Engineer: The binder covers a patch of the target where exposed loops offer greasy side chains, namely a proline, a methionine, a phenylalanine and leucines, next to helix surfaces that carry mostly positive charge. The target is a thioredoxin-dependent peroxiredoxin from Gammaproteobacteria, possibly a single domain of it. The binder is a 79-residue minibinder that meets this patch with its first two helices. These are the starting sequences.

Target sequence: MLCKLLFLTSTFIVSTSTFASDLEVGDMAPHFKLQATDGHHYDLDDYKGLHNVVLAFYPMANTRGCTMECRSLVQKGHMIKKYNAIYMMASVDDLEDNMKFAKKEKANFPMLSDPTKKTVKNYKVLNFLGLASRVTFYIGKDGRILHIDDDVNAETAAEDIARNLELLKIEPAQGF
Starting binder, the first template: QPPVDQADIDEFFEAMDDILEMLDDEDDDDEELRRKLRRRARELFAIMKEYYGDKYAALLARYLASDSPYKDLYERFAQ

Predicted starting complex, target first:
Amino acid sequence: MLCKLLFLTSTFIVSTSTFASDLEVGDMAPHFKLQATDGHHYDLDDYKGLHNVVLAFYPMANTRGCTMECRSLVQKGHMIKKYNAIYMMASVDDLEDNMKFAKKEKANFPMLSDPTKKTVKNYKVLNFLGLASRVTFYIGKDGRILHIDDDVNAETAAEDIARNLELLKIEPAQGF
Amino acid sequence: QPPVDQADIDEFFEAMDDILEMLDDEDDDDEELRRKLRRRARELFAIMKEYYGDKYAALLARYLASDSPYKDLYERFAQ
């Protein structure tokens, strides 16, 4: 089968350039240490060897899509708690705005603030608007990215996270 | 001017619709929040105008022709 040689050379060049710019499954998740709405700092290194981490970026506190995603996690987070995974949301909003948002929505999970945008840049989810894109990272106990969900449905976020944890074969939570 | 990227356009209008829905909500009288949201809306429009330049007006007109419920709010913040 010799007739396709010209097509192979064109595809190869384009693929190489695109591959170098993004995070991929298997990469080490970028480190973070951020303040959260529960009054604690969250440091990714504290979970290494102990827990898997679900980090859900959202564009902006107090907007419809982010409110729906937060409410899904509040109302149906019990589906996620079956797995050995700590889930949290993160945005570029300052801590005061995220704390008001979390209080209004009665959030029972941490919402992390990245006002310097360092974490959002390192995770490659800073969009041209200066906001975090709605992307959820699944980070293994070894600190490597297990899955990247860049097509998040805010209304079904908790169900979708639980389904992804099942598909990833994440072990059950201890004592639940 | 960059080429039109539909993903960027979708992110812009999703963010703007989210802000404008909150501003259109007559039940929320938190003036500090409303002021921050108005400022954010103006910032997003300014970014869009700078990024797309001459293409901006056509992109907005096409979106508003698709029956946006916030057309009047968009027109106010686009100016």

Analyst: One caution applies throughout: the structures and the outcomes are all model predictions, and none has been tested at the bench. In the starting model, binder helix 1 lays Phe12 against target Leu129 and Ile19 against target Met60, while binder Asp18 and Glu21 sit by target Arg64. Helix 2 adds Leu44, Ile47, Met48 and Tyr51 around target Phe128 and Leu129.

Engineer: Take Phe12 first, on binder helix 1, where its aromatic ring lies against target Leu129. What does Phe12His do?

Analyst: This variant ranks far lower than the template, so Phe12 stays. The model no longer places the binder with confidence, and the new contacts of His12 can't be read. A likely reason is polarity: histidine is a more polar partner for a leucine than phenylalanine is.

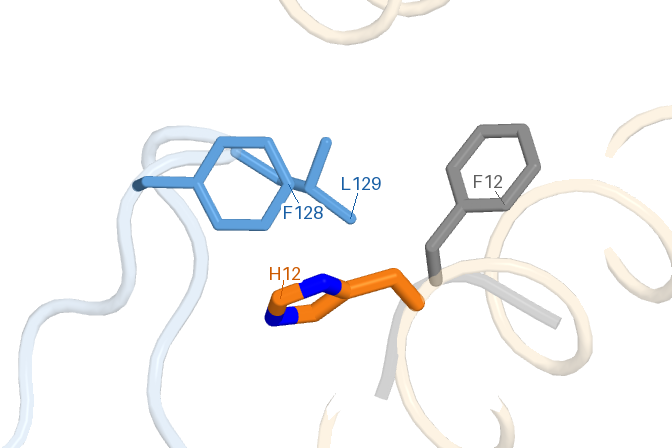
Close-up of Phe12His, with the old side chain in gray, the new one in orange and target residues Phe128 and Leu129 in blue. In every panel, a dashed line is a polar contact in that particular model; the text follows the consensus of the predictions, so the two can differ.

Engineer: One position back on the same helix, binder Glu11 hydrogen-bonds to target Asn127 and Ser133 and also rests against Asn127. How does Glu11Gln fare?

Analyst: It ranks level with the template, which is kept. Gln11 still leans on Asn127, but both hydrogen bonds are gone from the model. Glutamine is close to glutamate in size and lacks its charge. Since neither target partner is charged, that charge probably matters little here.

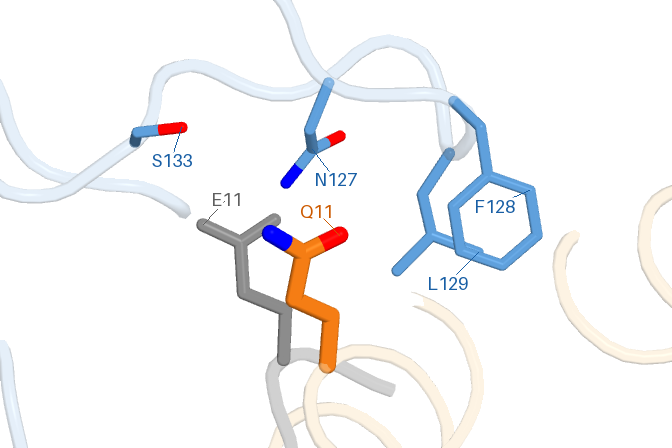
Close-up of Glu11Gln beside target residues Asn127, Phe128, Leu129 and Ser133.

Engineer: On binder helix 2, Met48 lies against target Phe128. What happens with Met48Ile?

Analyst: Its rank is essentially unchanged, and the template stands. Ile48 only grazes Phe128. The swap keeps the position hydrophobic, and other binder residues still surround that phenylalanine, which may be why the weaker contact costs so little.

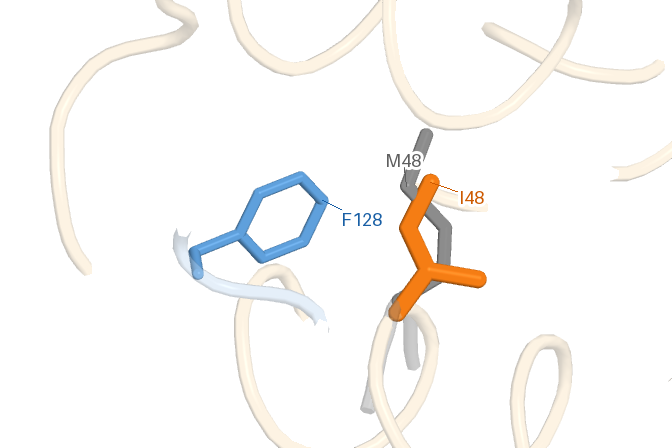
Close-up of Met48Ile next to target residue Phe128.

Engineer: Back on helix 1, binder Met22 reaches both Asn62 and Thr63 of the target. And Met22Val?

Analyst: Predicted affinity is higher, and the variant becomes the new template. Val22 is shorter and keeps only the contact with Thr63. Elsewhere, binder Asp18 now forms a salt bridge with target Arg134. A compact hydrophobic side chain seems to be enough beside Thr63, though the contacts don't show how much of the gain comes from valine itself and how much from the new salt bridge.

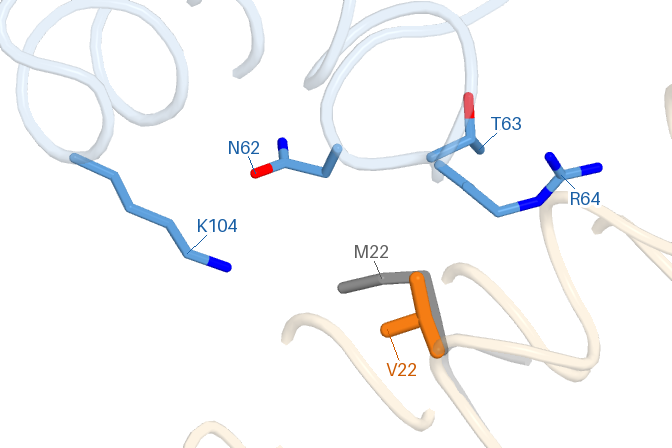
Close-up of Met22Val with target residues Asn62, Thr63, Arg64 and Lys104.

Engineer: With Val22 in place, consider binder Glu31, near the start of helix 2. It has no steady contact with the target. What does Glu31Pro change?

Analyst: Very little: the variant ranks about equal to the template, and the mutation is not carried forward. Pro31 has no steady target contact either, so there is no interaction at this position to win or lose.

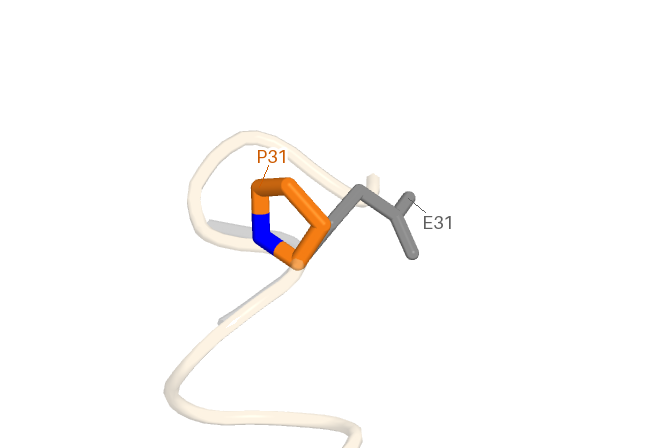
Close-up of Glu31Pro, where no target residue is close enough to be drawn.

Engineer: The next variant carries two mutations on binder helix 2, Met48Phe and Tyr51Arg. Both old side chains lie against target Phe128. What does the pair do?

Analyst: The pair ranks better than the template and replaces it. Phe48 makes only a slight contact with Phe128, while Arg51 still lies along that ring. Binder Tyr52 now also rests against Phe128, and the backbone of binder Asp18 hydrogen-bonds to the backbone of target Arg64. One possible reason is that Phe128 keeps aromatic company through Tyr52 even though Tyr51 is gone. The two mutations arrive together, so neither can be given the credit.

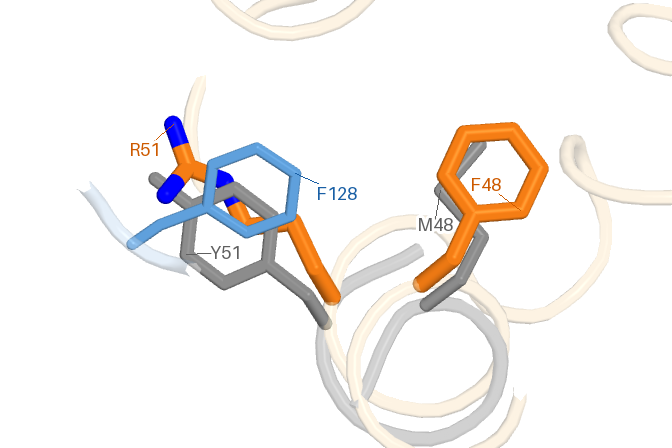
Close-up of Met48Phe and Tyr51Arg around target residue Phe128.

Engineer: Now a residue on binder helix 3, Tyr63, which has no steady contact with the target. How does Tyr63His rank?

Analyst: On a par with the template, which remains in place. His63 makes no steady target contact either. The mutation lies outside the modelled interface, which fits the lack of any effect.

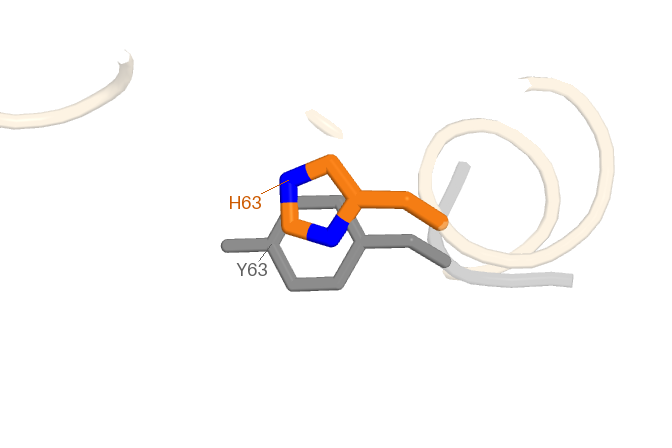
Close-up of Tyr63His, where no target residue is close enough to be drawn.

Engineer: Another double variant, on helix 1: Asp18Asn with Ile19Phe. Binder Asp18 pairs with target Arg134, lies against Arg64 and hydrogen-bonds to the backbone of Gly65, besides its own backbone bond to Arg64. Binder Ile19 sits on target Met60. What follows?

Analyst: The modelled interaction gets weaker, and the template is retained. The binder shifts on the target. Asn18 loses every steady contact, and Phe19 moves to Leu129, the residue that Phe12 no longer touches. Asp8 leaves Phe128, and Glu11 loses its bond to Ser133. In return, Val22 meets Pro59, and Asp24 takes up a place by Arg64. Asparagine has no negative charge to offer the target's arginines, which may contribute, but the data can't separate that from the effect of phenylalanine at 19.

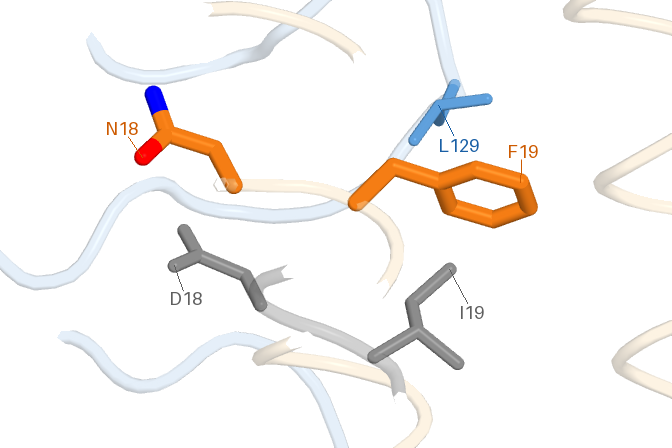
Close-up of Asp18Asn and Ile19Phe beside target residue Leu129, with the old binder laid onto the new pose.

Engineer: In the starting model, binder Asp28, in the loop between helices 1 and 2, pairs with target Lys104. In the current template it has no steady contact. What does Asp28Glu do?

Analyst: It brings the salt bridge with Lys104 back, yet the variant ranks no differently from the template and is not adopted. Glutamate has the same charge on a longer side chain, which may help it reach the lysine. In these predictions, that one extra charge pair makes no visible difference.

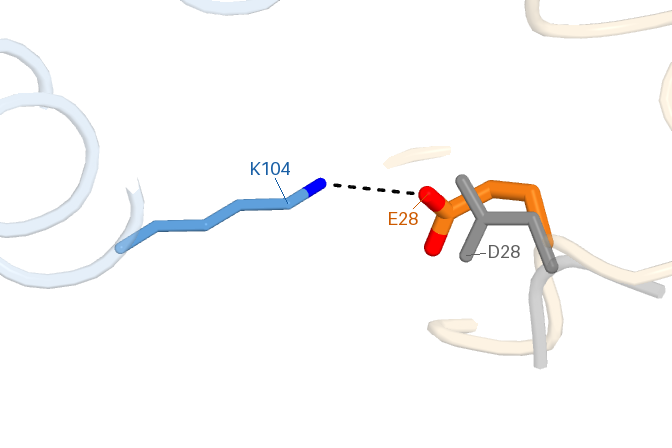
Close-up of Asp28Glu near target residue Lys104.

Engineer: Binder Arg40, on helix 2, lies along target Met60. Does Arg40Lys matter?

Analyst: Hardly: the rank stays where it was, and so does the template. Lys40 keeps the contact with Met60. Both side chains are long and positively charged, so the exchange is a mild one.

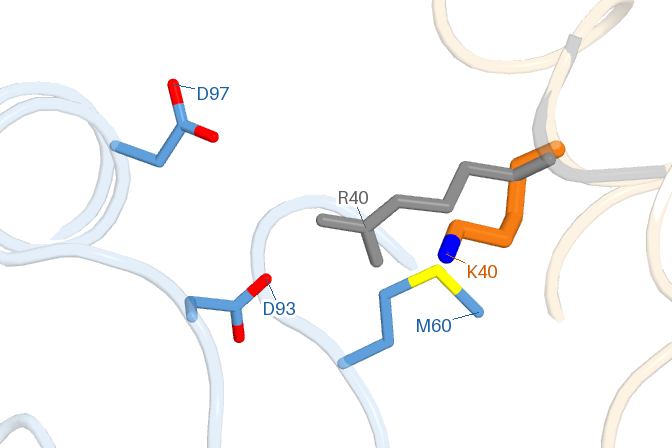
Close-up of Arg40Lys with target residues Met60, Asp93 and Asp97.

Engineer: Binder Ile19 comes up again, this time alone. It rests on target Met60. What is the effect of Ile19Arg?

Analyst: Predicted affinity is far lower, and the template keeps its isoleucine. Arg19 still touches Met60, so the loss isn't a matter of that contact disappearing. Around it, Val22 lets go of Thr63, Asp18 moves against Thr63, and Leu37 joins at Met60. The likely problem is a charged side chain where a hydrophobic one had been.

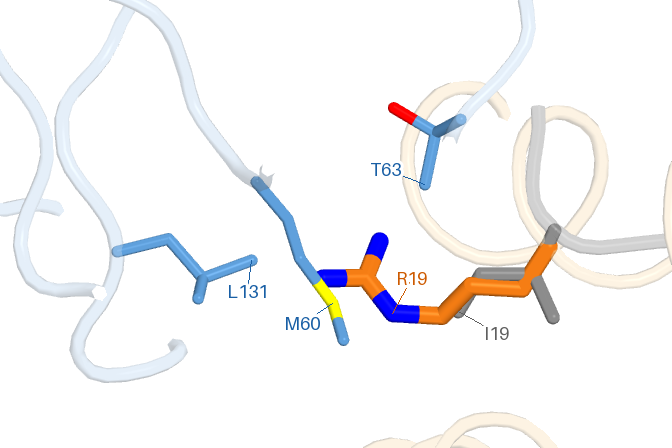
Close-up of Ile19Arg with target residues Met60, Thr63 and Leu131.

Engineer: And Ile19His, at the same position on the same template?

Analyst: This one ranks lower too, though not by as much as the arginine variant, and it is set aside. His19 touches both Met60 and Thr63, one residue more than isoleucine does, while Asp18 loses its hydrogen bond to the backbone of Gly65. More contact doesn't mean a better rank here. Histidine's polarity is a plausible reason, in line with the arginine result.

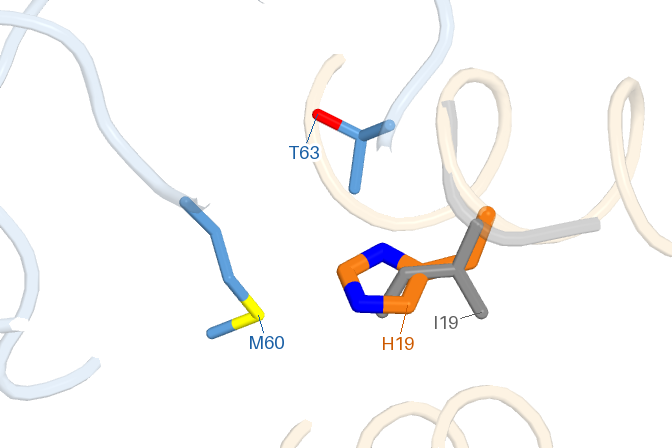
Close-up of Ile19His with target residues Met60 and Thr63.

Engineer: Next come two tyrosines on helix 1, Asp18Tyr and Glu21Tyr. The old Asp18 has its contacts with Arg64, Gly65 and Arg134, and the old Glu21 forms a salt bridge with Arg64. How does this pair rank?

Analyst: Far worse than the template, which holds. The pose shifts again. Tyr18 lies against Met60, Asn62 and Thr63, while Tyr21 finds no steady contact. Val22 loses Thr63, Leu33 loses Asn62, and Glu11 gives up Ser133 for Pro59. Glu14 gains a hydrogen bond to the backbone of Gly65. Removing two negative charges that face target arginines is a reasonable explanation, but the share of each mutation is unknown.

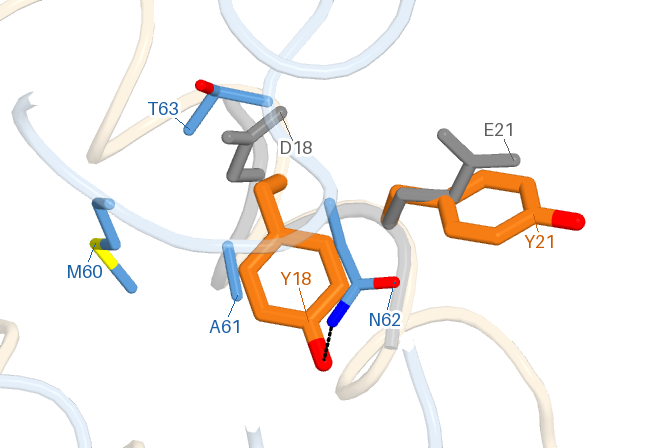
Close-up of Asp18Tyr and Glu21Tyr with target residues Met60, Ala61, Asn62 and Thr63, with the old binder laid onto the new pose.

Engineer: Then a pair at positions with no steady target contact: Leu20Phe on helix 1 and Lys49Arg on helix 2. What do they do?

Analyst: Together they leave the rank about where it was, and the template is unchanged. Neither new side chain settles on the target. Phe48 now rests more firmly on Phe128, while the backbone bond between Asp18 and Arg64 disappears. Both swaps are conservative, one hydrophobic for another and one positive charge for another, which fits the small effect.

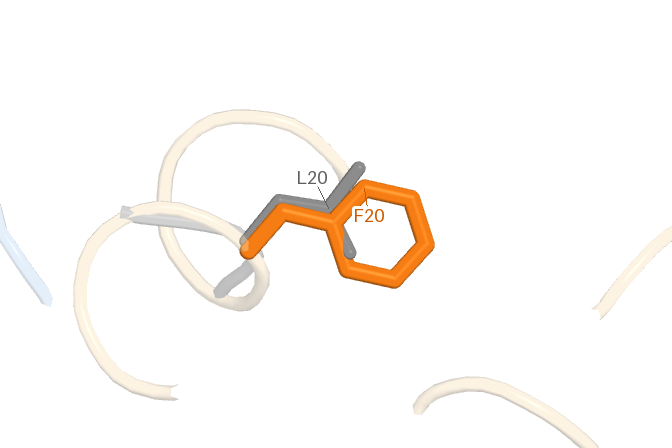
Close-up of Leu20Phe, where no target residue is close enough to be drawn.

Engineer: Binder Ala15, on helix 1, comes only just within reach of target Leu129 and Leu131. What does Ala15Ile do?

Analyst: The modelled interaction gets stronger, and the variant becomes the template. Ile15 rests against Pro59 and Leu131. It is a single mutation, so the gain belongs to this position. The probable reason is size: a larger hydrophobic side chain covers greasy target surface that alanine leaves mostly untouched.

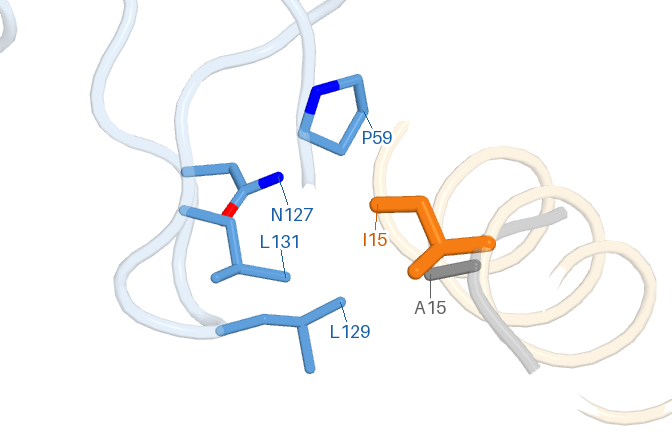
Close-up of Ala15Ile with target residues Pro59, Asn127, Leu129 and Leu131.

Engineer: Which design stands as the overall best, and how does it compare with the start?

Analyst: It is this last template, which carries Ala15Ile, Met22Val, Met48Phe and Tyr51Arg. It ranks far higher than the starting design, and its interface is modelled with confidence.

Best design: QPPVDQADIDEFFEIMDDILEVLDDEDDDDEELRRKLRRRARELFAIFKERYGDKYAALLARYLASDSPYKDLYERFAQ

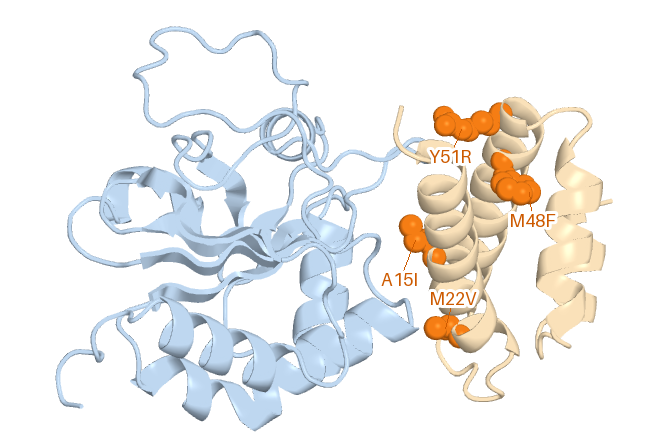
The whole final complex, with the target in pale blue, the binder in pale orange and the side chains that differ from the start shown as orange spheres.

Engineer: So what does this target want from a binder?

Analyst: The predictions favor a hydrophobic stripe along helix 1. Position 12 should stay phenylalanine rather than histidine, facing Phe128 and Leu129. Position 15 gains from a bulky aliphatic side chain against Pro59 and Leu131. Position 19 calls for isoleucine over Met60; arginine and histidine both rank lower there, and phenylalanine has been tried only alongside Asp18Asn. At 22, compact valine ranks above methionine.

Beside that stripe, the target's Arg64 and Arg134 appear to favor acids at binder positions 18 and 21. The doubt is that both variants that remove these charges carry two mutations and shift the pose. On helix 2, Leu44, Ile47, Arg51 and Tyr52 cover Phe128 and its leucine neighbors, and the gain there belongs to Met48Phe and Tyr51Arg jointly. Glu32 with Lys100 and Lys36 with Asp97 are sensible charge pairs, but no variant tests them.

Some positions are forgiving: Glu11Gln, Asp28Glu and Arg40Lys all leave the rank about the same. What the predictions advise against is placing polar or charged groups on the greasy stripe, stripping the acids that face the arginines, and judging a mutation by its number of contacts alone.